# Shaping a minibinder for a Spirurina fatty-acid binding protein

The target is a cytosolic fatty-acid binding proteins domain-containing protein from Spirurina, or possibly one domain of it: MLIRFIIITIALNAFLDKVGVGSATPVTSTKTLPEEFLGTFKLERSENFDKYLEVKGYGLFMRQIIKMISVTKIFRKADSQKPNHYDMENLTSRKNTLFADWALGEEFVAEALDSVQHKITFDLKESGNVLTETHIKVDDPTDIETYQYSRDGDYLIMKTVYKGVPTNRYYKKQ

The starting design is a 70-residue minibinder: ESDFDKVADLLARYPASESTRLLRRFLRFMMGDGDGGGDDNSNVDVDIVRRVNPDDPNDVTDYVIVDRRR

Folding the sequences together gives this model.
Amino acid sequence: MLIRFIIITIALNAFLDKVGVGSATPVTSTKTLPEEFLGTFKLERSENFDKYLEVKGYGLFMRQIIKMISVTKIFRKADSQKPNHYDMENLTSRKNTLFADWALGEEFVAEALDSVQHKITFDLKESGNVLTETHIKVDDPTDIETYQYSRDGDYLIMKTVYKGVPTNRYYKKQ
Amino acid sequence: ESDFDKVADLLARYPASESTRLLRRFLRFMMGDGDGGGDDNSNVDVDIVRRVNPDDPNDVTDYVIVDRRR
């Protein structure tokens, strides 16, 4: 019981010290994910994905295997019901992931589809119409990749660039 | 139209000398092994033991043995 009070006090003081001048302004979860990004989106097609996989280091056989994998992405308001918090699922024929209870601009750690731990941040570009998903491998912080999502009609379009090679993946709203 | 049927069709495009290695790579990947660029980057060991019926060379059975090594 006494230990709980000490931990809470230390965490608050560390937070205030981190913001420097004693500002009470938190790193905030006040951003709202536009409603157009909520829903269930099933992968329908990809552009330049084979070349992207090649520069990622996959051989011909594995590129064919990876291209066969079905993918469904689900974005929803968090089951925790915390305001401005969301859950995101990747449902695939190989592996499922759940990124639970995240907020825009707030980093979390989770196991990604590659079966390794990533530092993950969802955020909005200044335009408000592009959702970013940034991954930094915990064990290799120089391995950084950002996925950019936009809406076009019934599609959620994911764009990424790796070693100068772009790819687009088109997910149809269900 | 199963994923196994698609993989079997894909493997059939490769010489027999490579098909076992490629099947091993596929199984390691599907069993949740980490994202690597080569066959040597796996913590899943996959052995394939072939039994041929001595009376019928077309009667062949492959046994797959999977060992999580780490």

All structures and binding outcomes here come from computation, not experiment.

The starting site centers on a helical patch of the target, where F61, M62, I65, I66 and M68 form a greasy surface beside loops carrying I69, R94 and S115. The binder covers it with K6, L10 and L11 from its first helix, Y14 from a loop, and L22, R25, F26 and F29 from its second helix. Each mutant is made from, and compared with, the best design so far, called the parent.

## The helices and the hydrophobic patch

M to D at position 30 is likely a large setback for predicted binding. In the parent, M30 rests against the target's R94, while the mutant has no reliable bound pose. Aspartate might seem a natural partner for arginine, but the result suggests that methionine's long, nonpolar side chain is worth more here than an opposite charge.

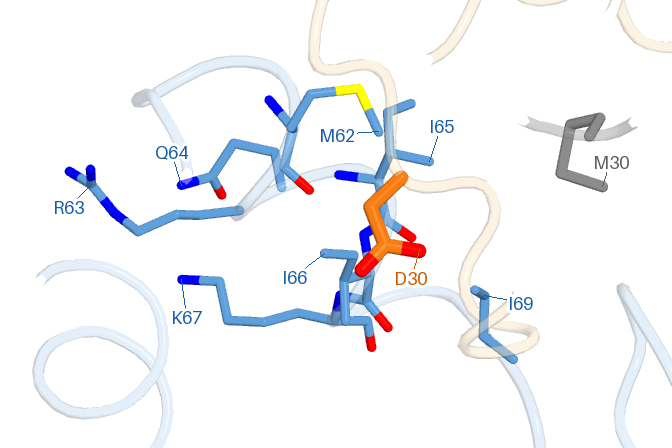
M to D at position 30, overlaid on the parent's pose near target M62, I65, I66 and I69, with the old side chain gray, the new one orange and target residues blue. Dashes in these pictures mark polar contacts in a single prediction; the text goes by what most predictions agree on, which may be fewer bonds.

Consider L to V at position 22 with M to W at position 30, which tends to worsen predicted binding sharply. The parent's L22 touches target F61 and its M30 touches target R94, but the mutant cannot be placed with confidence. Valine may fall short, or tryptophan may crowd its neighbors, and the pair cannot tell us which.

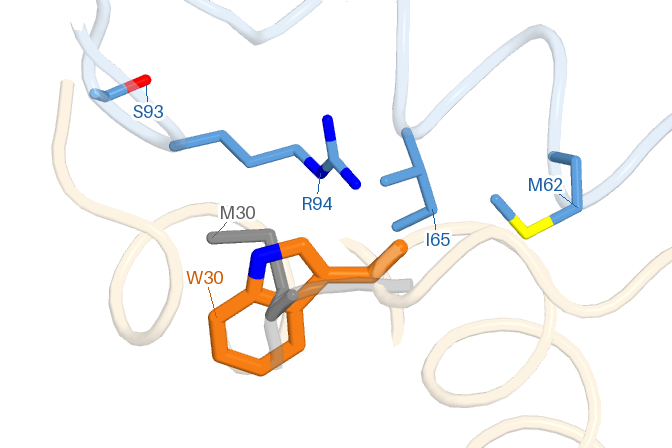
M to W at position 30, overlaid on the parent's pose beside target M62, I65, S93 and R94.

Carrying L to R at position 10 and D to L at position 35, the binder forms a predicted interaction far weaker than the parent's. No convincing pose remains. Binder L10 normally nestles among target F61, Q64 and I65, whereas D35 only grazes target Y58 and D114. A charge in the greasy patch is the likelier culprit, though it is not tested alone.

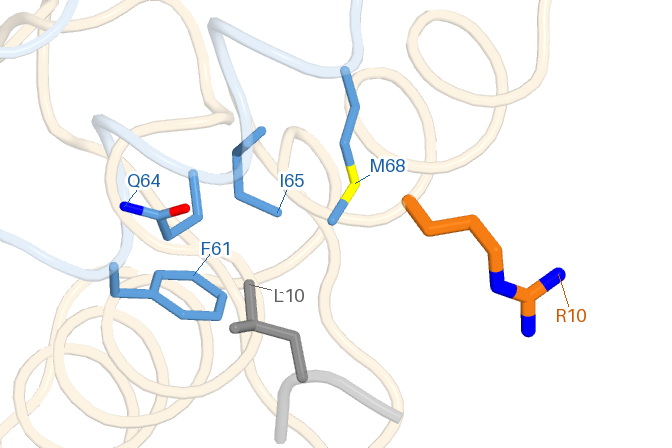
L to R at position 10, overlaid on the parent's pose among target F61, Q64, I65 and M68.

D to I at position 3 is likely an improvement in modelled binding. The aspartate hardly reaches target S93, but isoleucine settles against target M68 and I69, plausibly extending the nonpolar cover to the edge of the patch. The pose shifts too: binder V7 gains target I65, while binder Y14 loses target F61 and binder F29 loses target I69. This mutant becomes the parent.

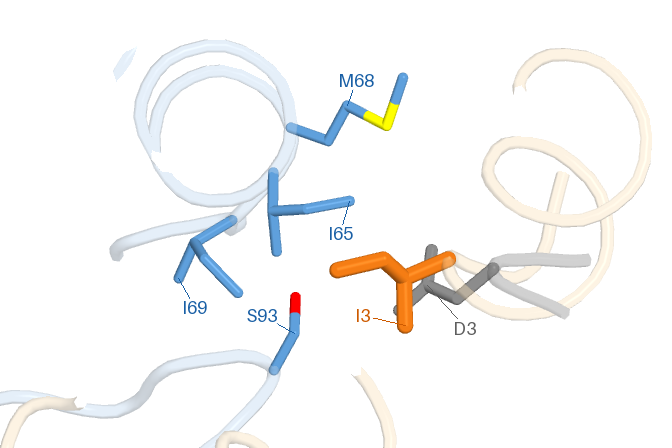
D to I at position 3, with target I65, M68, I69 and S93.

Consider I to M at position 3 with F to N at position 29, which is predicted to worsen binding greatly. The parent's I3 lies on target M68 and I69, and its F29 spans target M62, I65 and R94, with a backbone hydrogen bond to that arginine. The mutant finds no dependable pose. Methionine is still hydrophobic, so suspicion falls mainly on trading a broad ring for a small polar group.

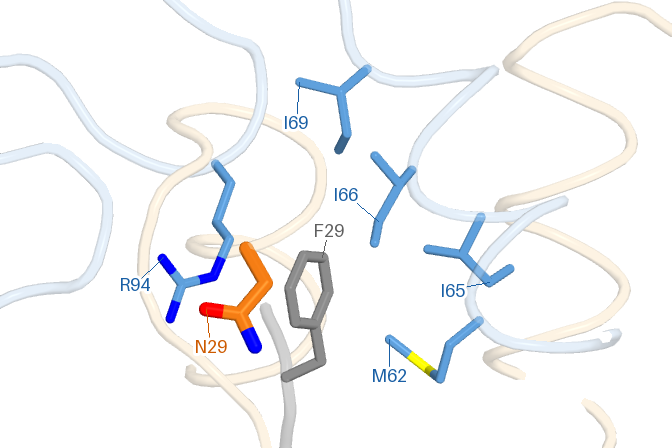
F to N at position 29, overlaid on the parent's pose near target M62, I65, I66, I69 and R94.

## Around the target's F61

Carrying L to A at position 11, the binder is expected to hold the target far more weakly than the parent does. Binder L11 is among the side chains surrounding target F61, and trimming it is enough to leave the pose uncertain. Alanine suits a helix well, so the cost probably comes from lost hydrophobic bulk.

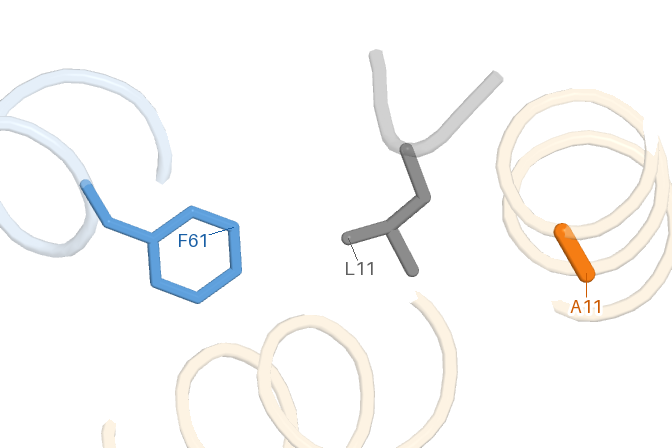
L to A at position 11, overlaid on the parent's pose next to target F61.

L to F at position 22 is likely a major setback for computed binding. Leucine here leans on target F61, and with phenylalanine no trustworthy complex emerges. Aromatic rings can stack favorably, but only given room and the proper angle. Together with the earlier valine mutant, this suggests that shape matters at position 22, beyond simple greasiness.

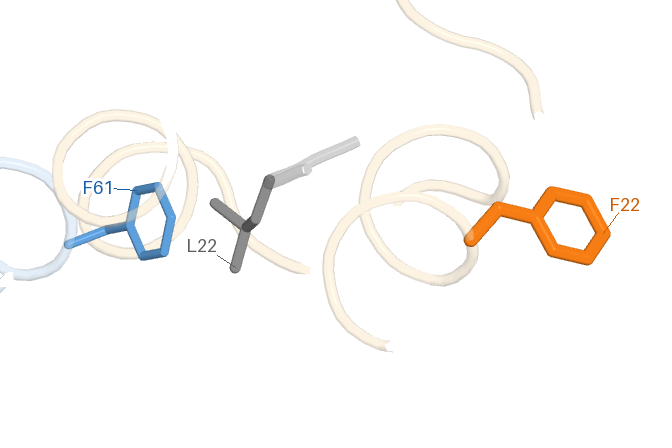
L to F at position 22, overlaid on the parent's pose next to target F61.

## The binder's loops and second strand

Consider G to K at position 37 with D to F at position 62, which tends to improve predicted binding. Where glycine only brushes target G57 and Y58, lysine lies against them and hydrogen bonds to the backbone of target K56. Binder D62 has no steady partner, but F62 covers I3 and F5 in the target's hydrophobic N-terminal strand and pairs backbone to backbone with target R4 and I6.

Elsewhere, binder A8 gains target I3 and binder Y14 regains target F61, while the binder's own I3 loses target I69. Strand pairing backed by nonpolar packing is an appealing explanation, although either change could contribute. Both carry forward.

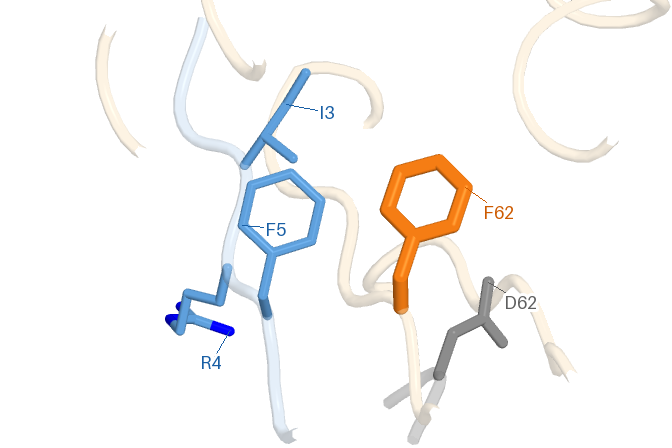
D to F at position 62, with the old binder overlaid on the new pose beside target I3, R4 and F5.

Carrying N to F at position 58 and R to F at position 68, the binder forms a modelled interaction much weaker than the parent's. In the parent, N58 makes a backbone hydrogen bond with target L2, and R68 skims target A11. The mutant has no well-defined pose, which these contacts do not readily explain.

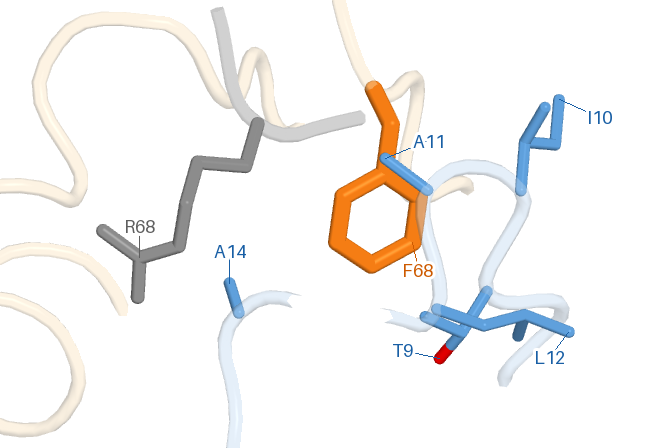
R to F at position 68, overlaid on the parent's pose along target T9, I10, A11 and L12.

## The contact faces of the helices

F to V at position 26 with F to L at position 29 is likely a severe setback for predicted binding. The parent's F26 sits on target F61 and I65, and its F29 reaches target M62, I65, I66 and R94. Both replacements are hydrophobic, yet the binder no longer docks convincingly. Smaller side chains presumably leave gaps over the middle of the patch.

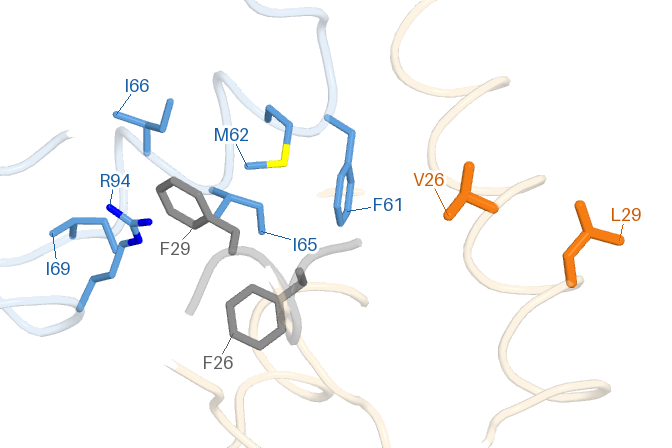
F to V at position 26 and F to L at position 29, overlaid on the parent's pose with target F61, M62, I65, I66, I69 and R94.

Consider A to L at position 8 with M to I at position 30, which tends to worsen computed binding. In the parent, A8 fits against target I3 and F5, but leucine keeps only F5. Isoleucine at position 30 still meets target R94. Extra bulk may spoil a close fit to the target's strand, or branched isoleucine may suit the helix less well than methionine.

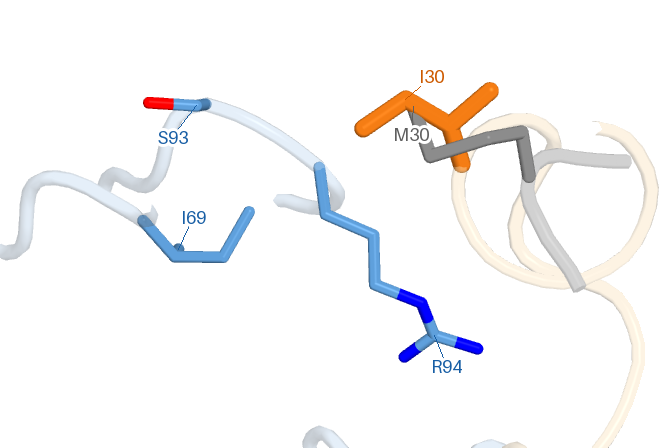
M to I at position 30, with target I69, S93 and R94.

Carrying K to R at position 6 and L to S at position 22, the binder is predicted to bind far more weakly than the parent. The parent sets K6 against target M68 and L22 against target F61, while the mutant's placement is unresolved. Arginine preserves the charge and long side chain, so small, polar serine seems the more disruptive change, though the effects are not separated.

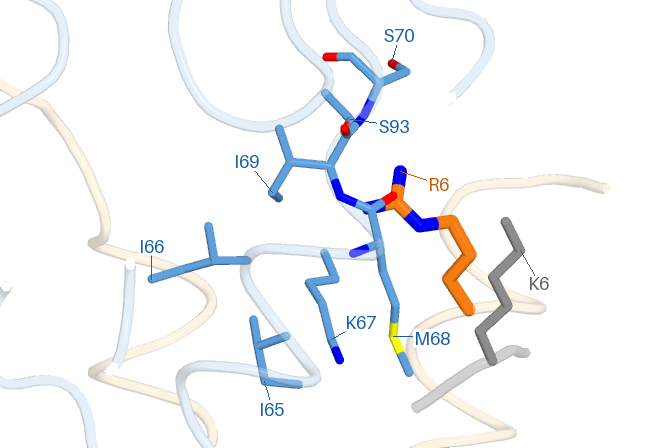
K to R at position 6, overlaid on the parent's pose near target I65, K67, M68 and I69.

## Along the target's N-terminal strand

D to T at position 67 is likely an improvement in predicted binding. Aspartate makes only glancing contact with target A11, whereas threonine rests on target L12. Threonine favors strands, carries no charge and offers a methyl group, any of which could help beside this nonpolar stretch. The mutant is the new parent.

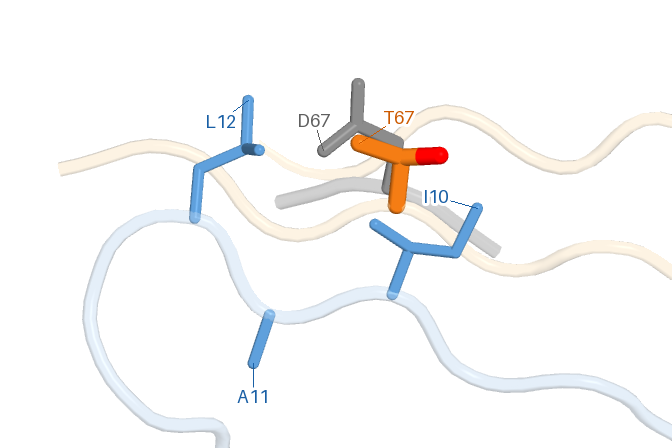
D to T at position 67, with target I10, A11 and L12.

Consider S to Q at position 19 with M to Y at position 31, which tends to improve modelled binding. Neither old residue has a lasting contact with the target. Glutamine just reaches target M1 and I3, and tyrosine lies against target T9. Binder F4, A12 and V60 also gain contacts with target F5, I3 and M1, respectively, hinting that the target's strand sits more snugly overall. Both changes are kept, with the credit unresolved.

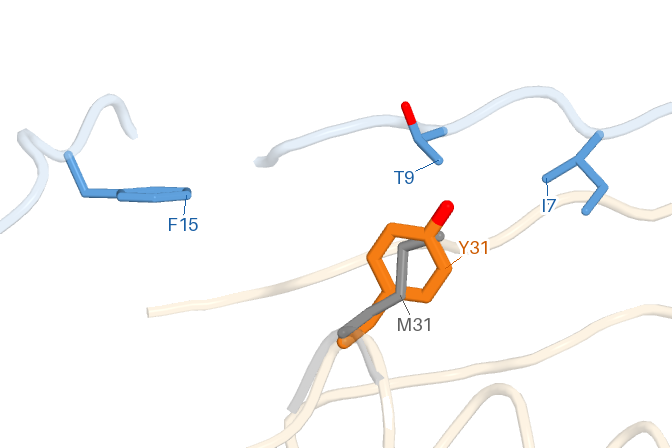
M to Y at position 31, with target I7, T9 and F15.

Carrying Y to F at position 31 and V to I at position 64, the binder forms a predicted interaction that roughly matches the parent's. Phenylalanine still meets target T9, suggesting that the tyrosine hydroxyl is dispensable. Isoleucine keeps valine's contact with target I7 and its backbone hydrogen bonds to target I6 and I8, and it also reaches target F5. With no clear net gain, the parent stays.

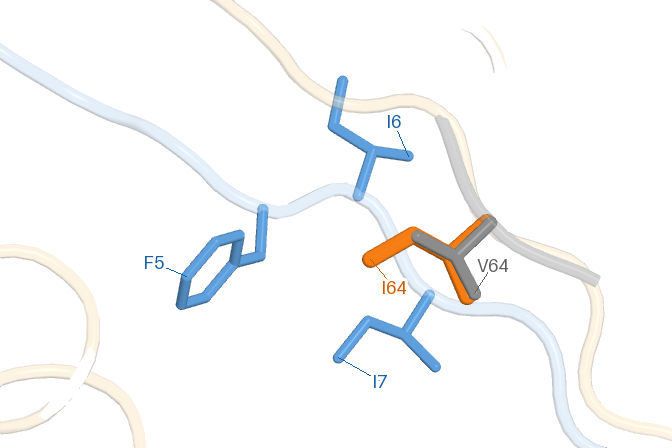
V to I at position 64, with target F5, I6 and I7.

L to D at position 22 with L to F at position 27 is likely a setback for computed binding. Phenylalanine presses on target I7, which leucine scarcely reaches, and aspartate still touches target F61. However, binder V7 loses target I65, and binder L11 loses target F5 and F61. A charge beside F61, or added bulk near the strand, may unsettle the first helix. Unlike earlier mutants at position 22, this one retains a pose, perhaps because the parent now has a broader interface.

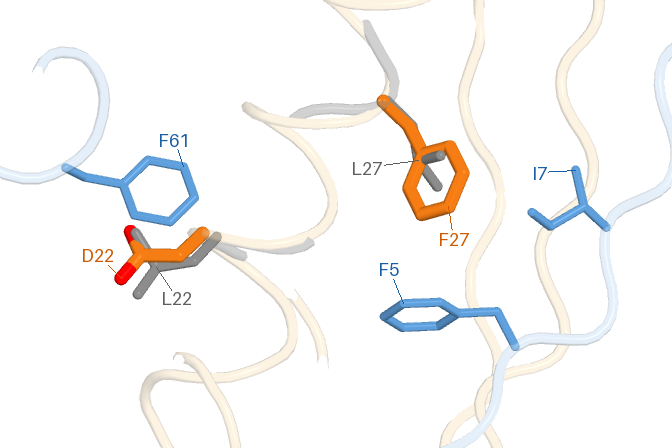
L to D at position 22 and L to F at position 27, with target F5, I7 and F61.

## The whole interface

The best design is the parent that carries D to I at position 3, S to Q at 19, M to Y at 31, G to K at 37, D to F at 62 and D to T at 67. Its interface is confidently modelled, and its predicted binding is far better than the starting design's.

Its sequence is: ESIFDKVADLLARYPASEQTRLLRRFLRFMYGDGDGKGDDNSNVDVDIVRRVNPDDPNDVTFYVIVTRRR

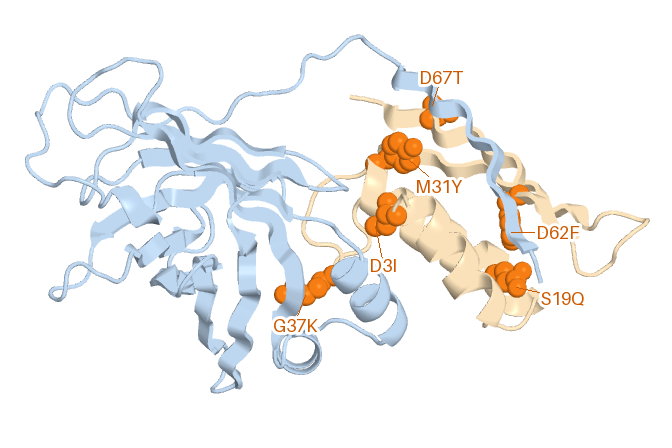
The whole final complex, with the target pale blue, the binder pale orange and side chains that differ from the start as orange spheres.

The predictions favor a binder that engages both the target's helical patch and its N-terminal strand. On the patch, that means leucines at binder positions 10, 11 and 22 around target F61, phenylalanines at 26 and 29 over target I65, isoleucine at 3 against target M68, and methionine at 30 beside target R94. Single changes support the choices at 3, 11, 22 and 30, while the rest are inferred from paired changes.

Along the target's strand, they favor backbone pairing through binder positions 60, 62, 64, 66 and 68, with threonine at 67. Paired changes also point to phenylalanine at 62, valine or isoleucine at 64, an aromatic ring at 31, a small residue at 8 and, in the loop, lysine at 37 reaching target K56 and Y58.

The predictions argue against shrinking the central hydrophobic side chains or placing charges among them. They also discourage adding bulk where a side chain already fits, as at position 22. New packing tends to be favored where the binder has little contact to lose, though phenylalanines at both 58 and 68 are a combination to avoid.